The target is a bacterial phospholipase D.

Target sequence: MARERLSGERPPQRNVPLRLIRNHDHYLEVIERGIRSAKVSVWIATANLKDVHVEAPVGTRARARGRYVSLFEELGEAAQRGVEVRILHGGPPSRVLAARLRAPGRRKAGDEVVELRRCVRVHLKMIAIDGSQLYLGSANFTGAGLGAKAEGRRNFEAGVLTTDDLLLDEMQEEFDAIWSGSRCAGCKLRSECPKPIDLLTRR

Starting minibinder: MERISVLEFRELLKEAKVKRVYPVIVKDDQGRPIESVGVEIEDEEGRTYYIIAESKANLRRLERLLKKEGLL

Predicted starting complex, target first:
Amino acid sequence: MARERLSGERPPQRNVPLRLIRNHDHYLEVIERGIRSAKVSVWIATANLKDVHVEAPVGTRARARGRYVSLFEELGEAAQRGVEVRILHGGPPSRVLAARLRAPGRRKAGDEVVELRRCVRVHLKMIAIDGSQLYLGSANFTGAGLGAKAEGRRNFEAGVLTTDDLLLDEMQEEFDAIWSGSRCAGCKLRSECPKPIDLLTRR
Amino acid sequence: MERISVLEFRELLKEAKVKRVYPVIVKDDQGRPIESVGVEIEDEEGRTYYIIAESKANLRRLERLLKKEGLL
């Protein structure tokens, strides 16, 4: 785990590549150029989680027909191709997304799936793609947050993109600490937790 | 031998010596094989540590660090 942080030692300042993004840049940079190009992994931490509808990818039959698709469905297809997709979320999925998750006939035994785990203490808004690009910002994994709404309906959001190796290591370690359930020991919100993660990882 | 994270490995590299880097097959959360990498490290006091990446994202992170250090 990140024991060096617990020693009280402050890391030195250093220069890192950062790109500020705002509002609709989230759609272009995080969805179009980010998630849709993932080859290895997509790790998402979000406080609010909704079914995000986006324009179908260029070059698909759905795009040729002018259709919008669920980004969650696209993540499922990426997972079936071997992309490791993990979602940590604080709040319950929206009613529409919850219904999608319960729909029969979409999952087969042995198929890769989008893995979701809930920790009510997650207030992060982070997306790590292929272990090589990190988004940190204000935007939840929602249509309004990621700029997948008309301009008059999307949220005002800001964030940064970085390829910095240390920032990626730090944020992926925090994700893992939550994902593994190692944060559940001593958690004072356990009685409010619908599915403590450490019960999923015991075996 | 104590298991460590990629972040802990990065910090230990300031003072420790990598003993070996080796291929290893591990299983992910769904029981599927990942062709991963293991690393053994010894610190100045002779204590030994190891890291094995058990997710595709962490494997990518470990490989990038090893390449940067000339170990892969």

All structures and binding outcomes described here were computed, not measured.

## Design 1: p.Asp29Ser + p.Asn58Asp

The binder's loop residue Asp29 formed salt bridges with target Arg86 and Arg117, while Asn58, in its second helix, hydrogen-bonded to target Gln172 and Asp176. The double swap outperformed the starting binder in silico and became the template, the best design so far and the base for further swaps.

Ser29 hydrogen-bonded to target Glu115. Asp58 kept the Gln172 bond but sat near the like-charged Asp176. Neutral serine may suit a patch of mixed charge, though these contacts do not readily explain the gain.

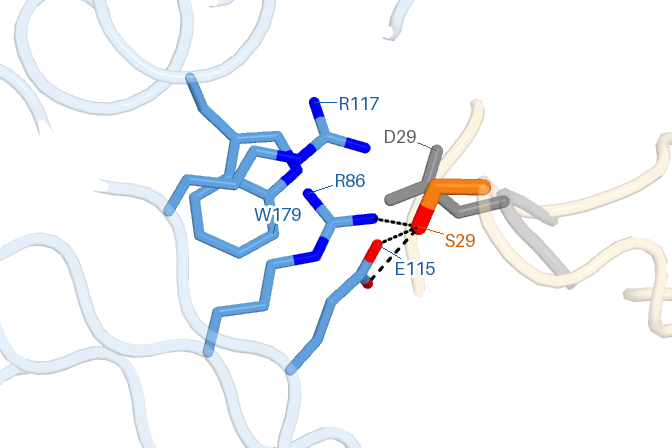
The p.Asp29Ser swap near target Arg86, Glu115 and Arg117, with the old side chain gray, the new one orange and target residues blue. Throughout, dashed lines are the polar contacts of just the one model drawn; the text follows the consensus of the predictions, so the two can differ.

## Design 2: p.Lys68Gln

Lys68, late in the binder's second helix, only grazed target Asp165. With glutamine there, the design scored far below the template.

Gln68 hydrogen-bonded to Asp165, while binder Arg60 lost its packing against target Asp130. A positive charge near this acidic part of the target was probably worth more than a neutral hydrogen bond.

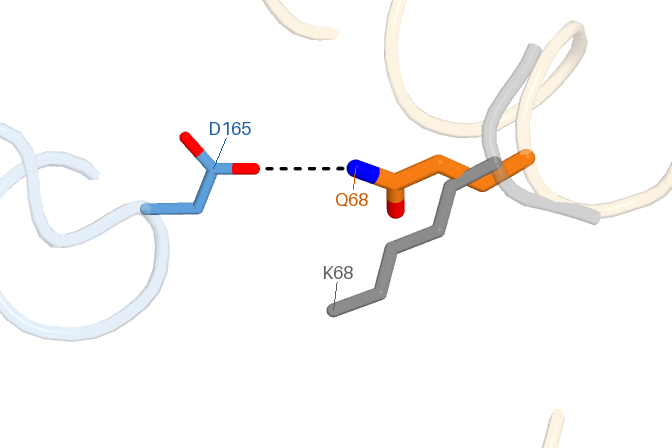
The p.Lys68Gln swap beside target Asp165.

## Design 3: p.Ala53Pro

Ala53 lay in a binder loop with no lasting contact with the target. Proline was predicted to strengthen binding, and the swap joined the template.

Pro53 made no steady contact either. Elsewhere, binder Arg32 traded its salt bridge with target Glu112 for a hydrogen bond to the backbone of target Asp111. Proline may have stiffened the loop leading into the second helix, but the contacts alone give no clear reason.

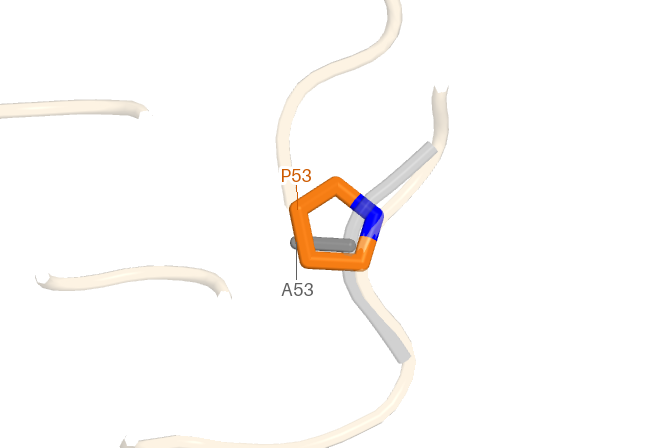
The p.Ala53Pro swap, with no target residue near enough to draw.

## Design 4: p.Val6Ile + p.Arg32Lys + p.Arg60Val

In the binder's first helix, Val6 brushed target Asp169. Arg32, on its second strand, lay against target Gly110, Asp111 and Glu112, bonding to the backbone of the first two, and second-helix Arg60 rested on target Gly131. This combination scored above the template and replaced it.

Ile6 now packed against Asp169, Lys32 kept the Gly110 and Glu112 contacts, and Val60 still covered Gly131. The fuller packing of isoleucine may have helped, but no single swap can be credited.

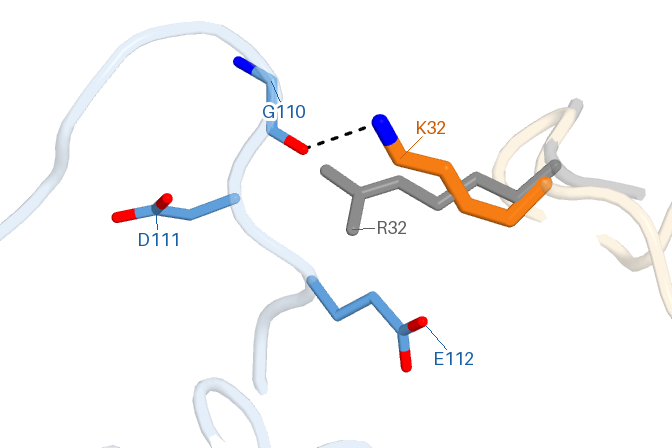
The p.Arg32Lys swap with target Gly110, Asp111 and Glu112.

## Design 5: p.Ala57Asn

Near the start of the binder's second helix, Ala57 sat against target Trp43, its backbone hydrogen-bonded to target Glu84 and Gln172. Asparagine was predicted to destabilize the complex severely.

Asn57 made side-chain hydrogen bonds to target Ser41, Gln172 and the Gly131 backbone. However, binder Ile6 and Ser55 lost their packing, and binder Asp58 its bond to Gln172. The larger side chain probably crowded a snug site, gaining bonds at the expense of the overall fit.

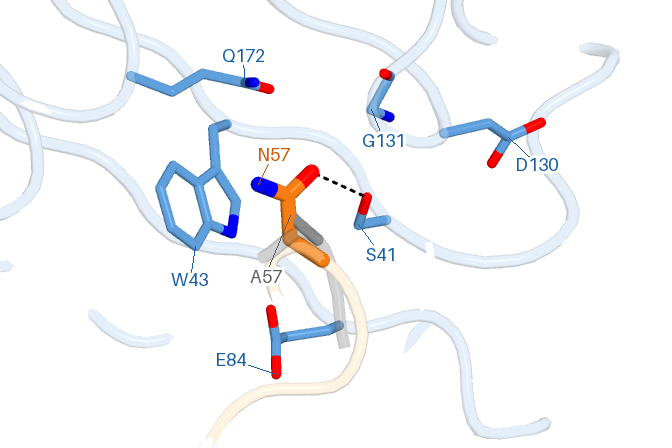
The p.Ala57Asn swap among target Ser41, Trp43, Glu84, Gly131 and Gln172.

## Design 6: p.Gln30Arg + p.Lys32Arg + p.Arg61Ile

The binder's loop residue Gln30 bonded to the backbone of target Val113 and touched Glu115, while Lys32 held target Gly110 and Glu112. Arg61, in the second helix, formed salt bridges with target Asp165 and Asp169, bonded to the backbones of Gly131 and Asp165, and lay along Leu168 and Gln172. The design underperformed heavily in silico.

The binder docked differently: Arg30 reached the backbone of target Gln80, Arg32 had no steady partner, and Ile61 met target Trp43 and Gln172. Losing the Arg61 network is a plausible cause, though not an isolated one.

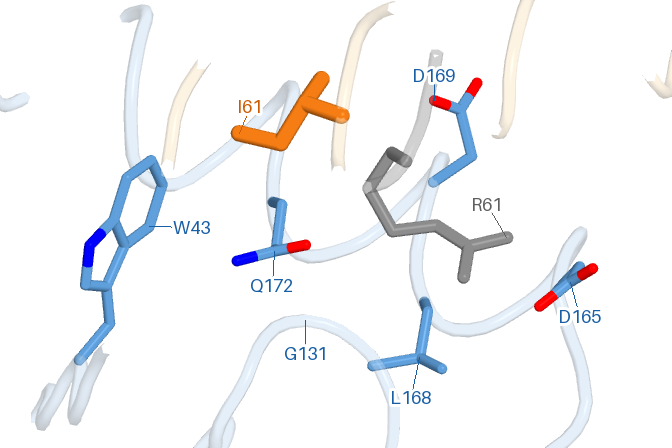
The p.Arg61Ile swap with target Trp43, Asp165, Asp169 and Gln172.

## Design 7: p.Arg10Gln + p.Val60Pro

Arg10, in the binder's first helix, leaned on target Leu166 and paired with Asp169, and binder Val60 covered target Gly131. The result fell far below the template.

No binding arrangement could be modelled reliably. Proline may have disrupted the second helix right beside binder Arg61, and glutamine removed a charge facing an acidic surface. Either could have been responsible.

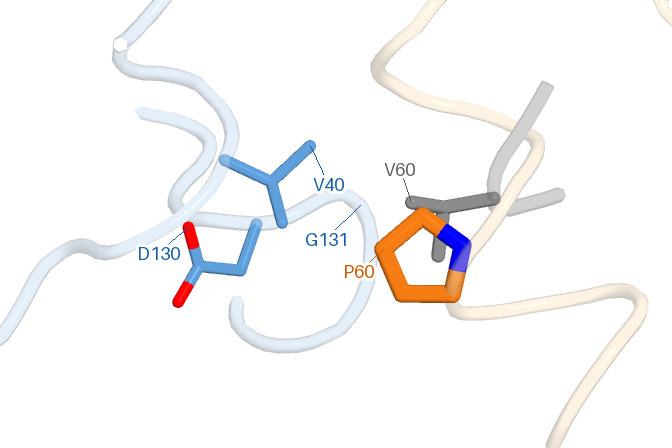
The p.Val60Pro swap near target Val40, Asp130 and Gly131.

## Design 8: p.Lys32Met + p.Val60Ala

Binder Lys32 hydrogen-bonded to the backbone of target Gly110 and lay against Glu112, while binder Val60 touched target Gly131. Together, the swaps were predicted to weaken binding.

Met32 kept only the Glu112 packing, and Ala60 merely skimmed target Val40 and Asp130. Binder Ala57 also lost its bond to target Gln172, and binder Arg61 its contact with target Leu168. Removing a hydrogen-bond donor and some bulk probably loosened the fit.

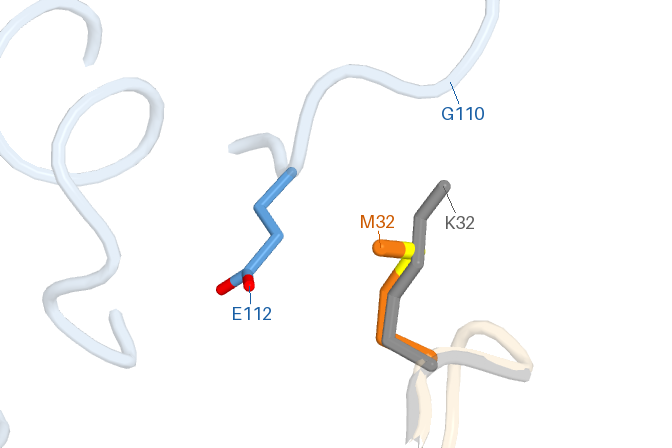
The p.Lys32Met swap beside target Gly110 and Glu112.

## Design 9: p.Lys56Val + p.Arg61Lys

Lys56, in the binder's second helix, bonded to target Gly82 and Glu84 and formed a salt bridge with Glu112. Binder Arg61 bridged target Asp165 and Asp169. In silico, this pair underperformed by a wide margin.

The binder's placement was too uncertain to read contacts from. Valine cannot form a salt bridge, and lysine lacks arginine's broad hydrogen-bonding group, so both swaps may have hurt.

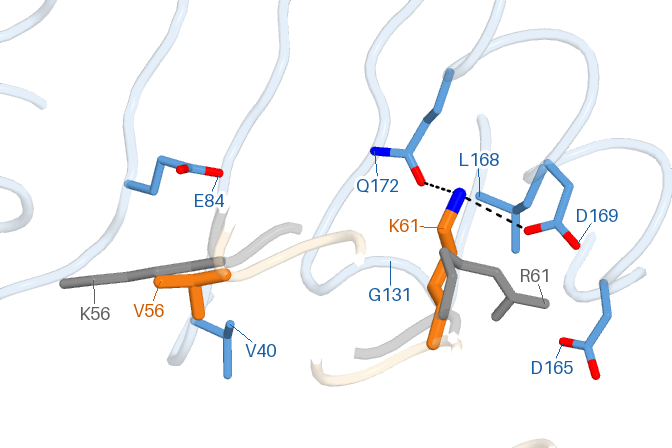
The p.Lys56Val + p.Arg61Lys swaps with target Glu84, Gly131, Asp165 and Asp169.

## Design 10: p.Ser5Lys + p.Leu7Lys

Ser5, just before the binder's first helix, hydrogen-bonded to target Glu173. Leu7, within that helix, lay across target Asp169, Glu170 and Glu173. The two lysines scored below the template.

Lys7 gained a salt bridge with Glu170 but left Asp169, and Lys5 hardly reached target Glu173 and Asp176. Some second-helix contacts also shifted. Extra positive charge apparently did not make up for a poorer fit, even on an acidic surface.

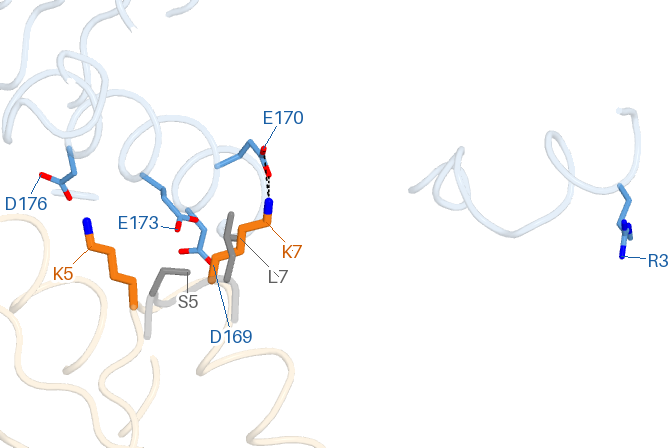
The p.Ser5Lys + p.Leu7Lys swaps near target Asp169, Glu170, Glu173 and Asp176.

## Design 11: p.Arg10Lys + p.Ser55Pro + p.Asp58Gly

On the binder, Arg10 contacted target Leu166 and Asp169, loop residue Ser55 rested on target Trp43, and Asp58 bonded to target Gln172. The three swaps were predicted to weaken binding greatly.

Lys10 kept the Asp169 salt bridge, but the Leu166 and Trp43 packing and the Gln172 bond vanished from these positions. Serine and aspartate often stabilize the start of a helix, so proline and glycine may also have unsettled the second helix.

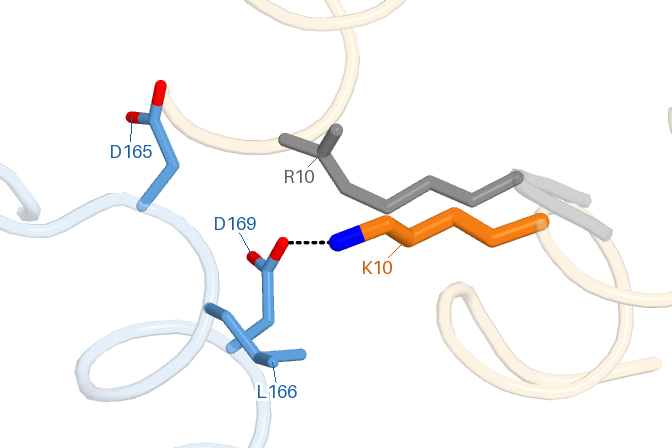
The p.Arg10Lys swap with target Asp165, Leu166 and Asp169.

## Design 12: p.Leu7Ile + p.Gln30Arg + p.Arg61Val

Binder Leu7 lay on the target's acidic helix, Gln30 met target Val113 and Glu115, and Arg61 tied target Gly131 to Asp165 and Asp169. This design scored far below the template.

Ile7 preserved the leucine's contacts, Arg30 lost the Val113 bond, and Val61 retained only packing against Gly131. The missing salt bridges seem the likeliest cause, although p.Gln30Arg, shared with design 6, may have contributed.

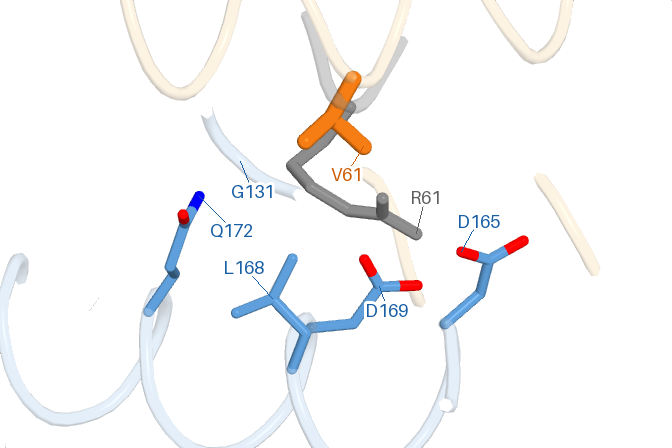
The p.Arg61Val swap among target Gly131, Asp165, Leu168 and Asp169.

## Design 13: p.Gln30Leu + p.Ala57Ser

Binder Gln30 hydrogen-bonded to the backbone of target Val113, and binder Ala57 nestled against target Trp43. The pair was predicted to destabilize the complex.

Leu30 touched target Val113 and Glu115 without that bond. Ser57 stayed on Trp43 and bonded to target Gln172, while binder Asp58 lost its own bond there, as in design 5. This again suggests little room for a polar group at position 57, though the leucine may share the blame.

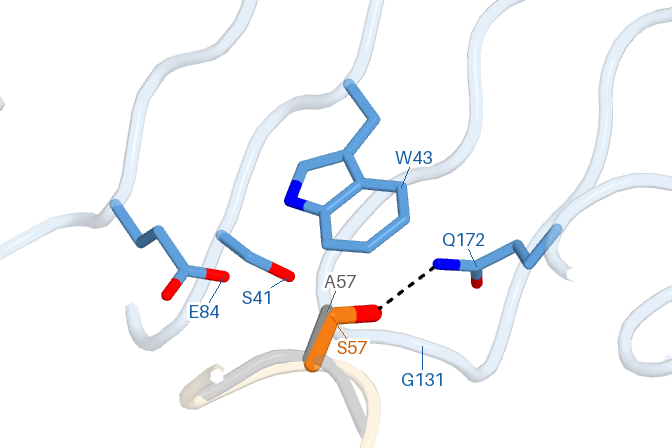
The p.Ala57Ser swap with target Ser41, Trp43, Glu84 and Gln172.

## Design 14: p.Ser5Asn + p.Val60Thr

Binder Ser5 bonded to target Glu173, and binder Val60 sat over target Gly131. The design scored about level with the template, which was kept.

Asn5 rested against Glu173 without the hydrogen bond, and Thr60 still covered Gly131. Threonine shares valine's branched shape, which may explain why it was tolerated.

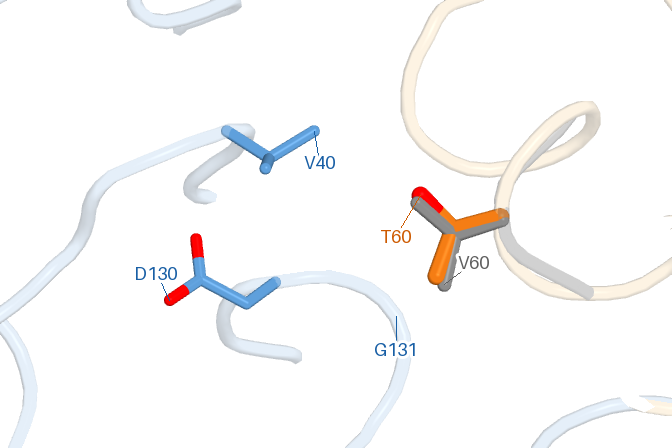
The p.Val60Thr swap near target Val40, Asp130 and Gly131.

## Design 15: p.Ser55Asn + p.Arg64Lys

Binder Ser55 touched target Trp43, and Arg64, in the second helix, formed a salt bridge with target Asp165. Predicted binding was essentially unchanged, so the template stayed.

Asn55 spread over target Trp43, Glu84 and Arg86. Lys64 kept the salt bridge, although binder Lys68 lost its own to Asp165. Both replacements appear to have done their predecessors' jobs.

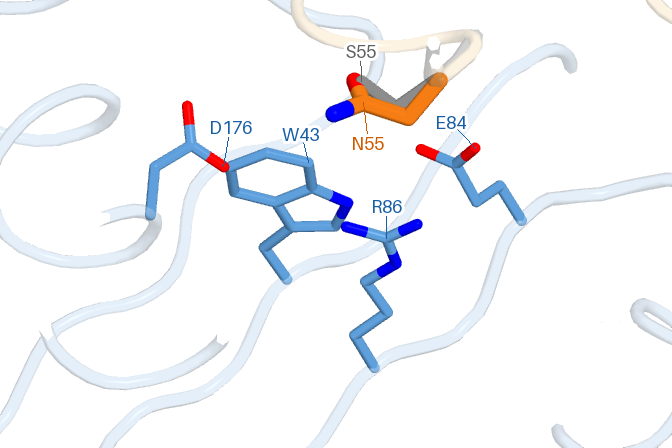
The p.Ser55Asn swap beside target Trp43, Glu84 and Arg86.

## Design 16: p.Ile6Leu + p.Ser55Ala + p.Arg61Phe

The binder's Ile6 and Ser55 rested on target Asp169 and Trp43 respectively, and its Arg61 paired with target Asp165 and Asp169. The design sharply underperformed the template in silico.

Leu6 made only glancing contact, while Ala55 stayed on Trp43. Phe61 covered much the same surface as arginine, without salt bridges or hydrogen bonds. Filling this site is probably not enough without matching its charge.

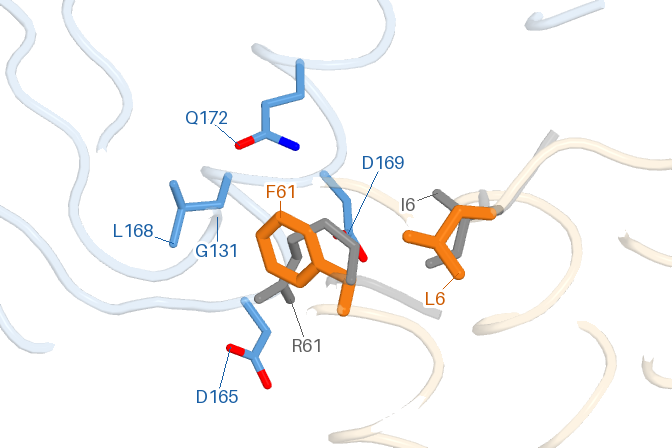
The p.Ile6Leu + p.Arg61Phe swaps with target Gly131, Asp165, Leu168 and Asp169.

## Design 17: p.Ile6Asn + p.Arg61His + p.Arg64Lys

Binder Ile6 touched target Asp169, Arg61 bridged target Asp165 and Asp169, and Arg64 also paired with Asp165. A large destabilization of the complex was predicted.

Asn6 scarcely reached Asp169, and Lys64 kept its salt bridge. His61 hydrogen-bonded to target Gly131 and Asp169 but formed no salt bridges. Since p.Arg64Lys was tolerated in design 15, the mostly neutral histidine and the lost Ile6 packing are the likelier causes.

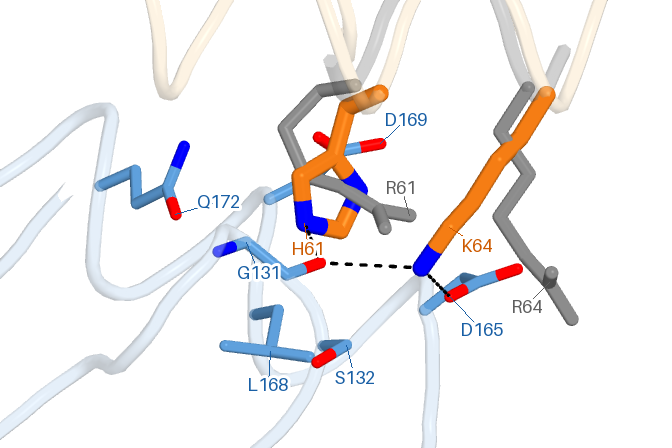
The p.Arg61His + p.Arg64Lys swaps near target Gly131, Ser132, Asp165 and Asp169.

## What the predictions favor

Design 4 was the best overall and scored far above the starting binder. It carried p.Val6Ile + p.Asp29Ser + p.Arg32Lys + p.Ala53Pro + p.Asn58Asp + p.Arg60Val.

Final sequence: MERISILEFRELLKEAKVKRVYPVIVKDSQGKPIESVGVEIEDEEGRTYYIIPESKADLVRLERLLKKEGLL

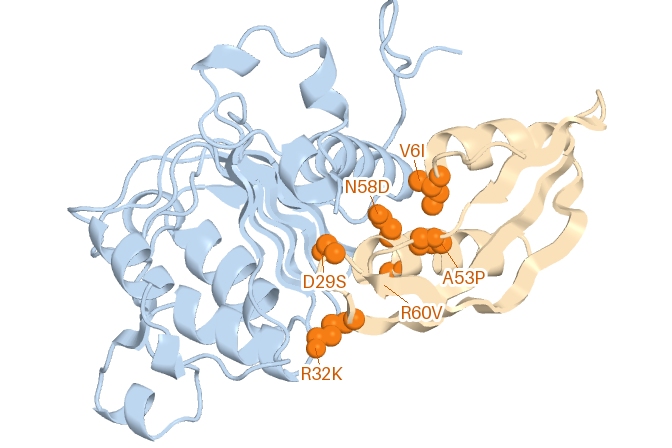
The final complex, with the target pale blue, the binder pale orange and side chains that differ from the start as orange spheres.

The predictions favor well-placed positive charges facing target Asp165 and Asp169, supplied by binder Arg10, Arg61, Lys68 and either arginine or lysine at 64. Every design that replaced Arg61 fared far worse, although each carried other swaps too. Neutralizing Lys68 was costly on its own.

Around those charges, the favored binder has a small alanine at 57 against target Trp43, valine or threonine at 60 over target Gly131, and aliphatic side chains at 6 and 7 along the target's acidic helix. Its Gln30, Lys32 and Lys56 offer hydrogen bonds to the backbone of target loops, and Pro53 helps without steady contact.

The predictions argue against a larger polar residue at binder position 57 and against removing positive charge near target Asp165. Less directly, they also disfavor proline at 60 and trading the close fit of Ser5 and Leu7 for extra lysines.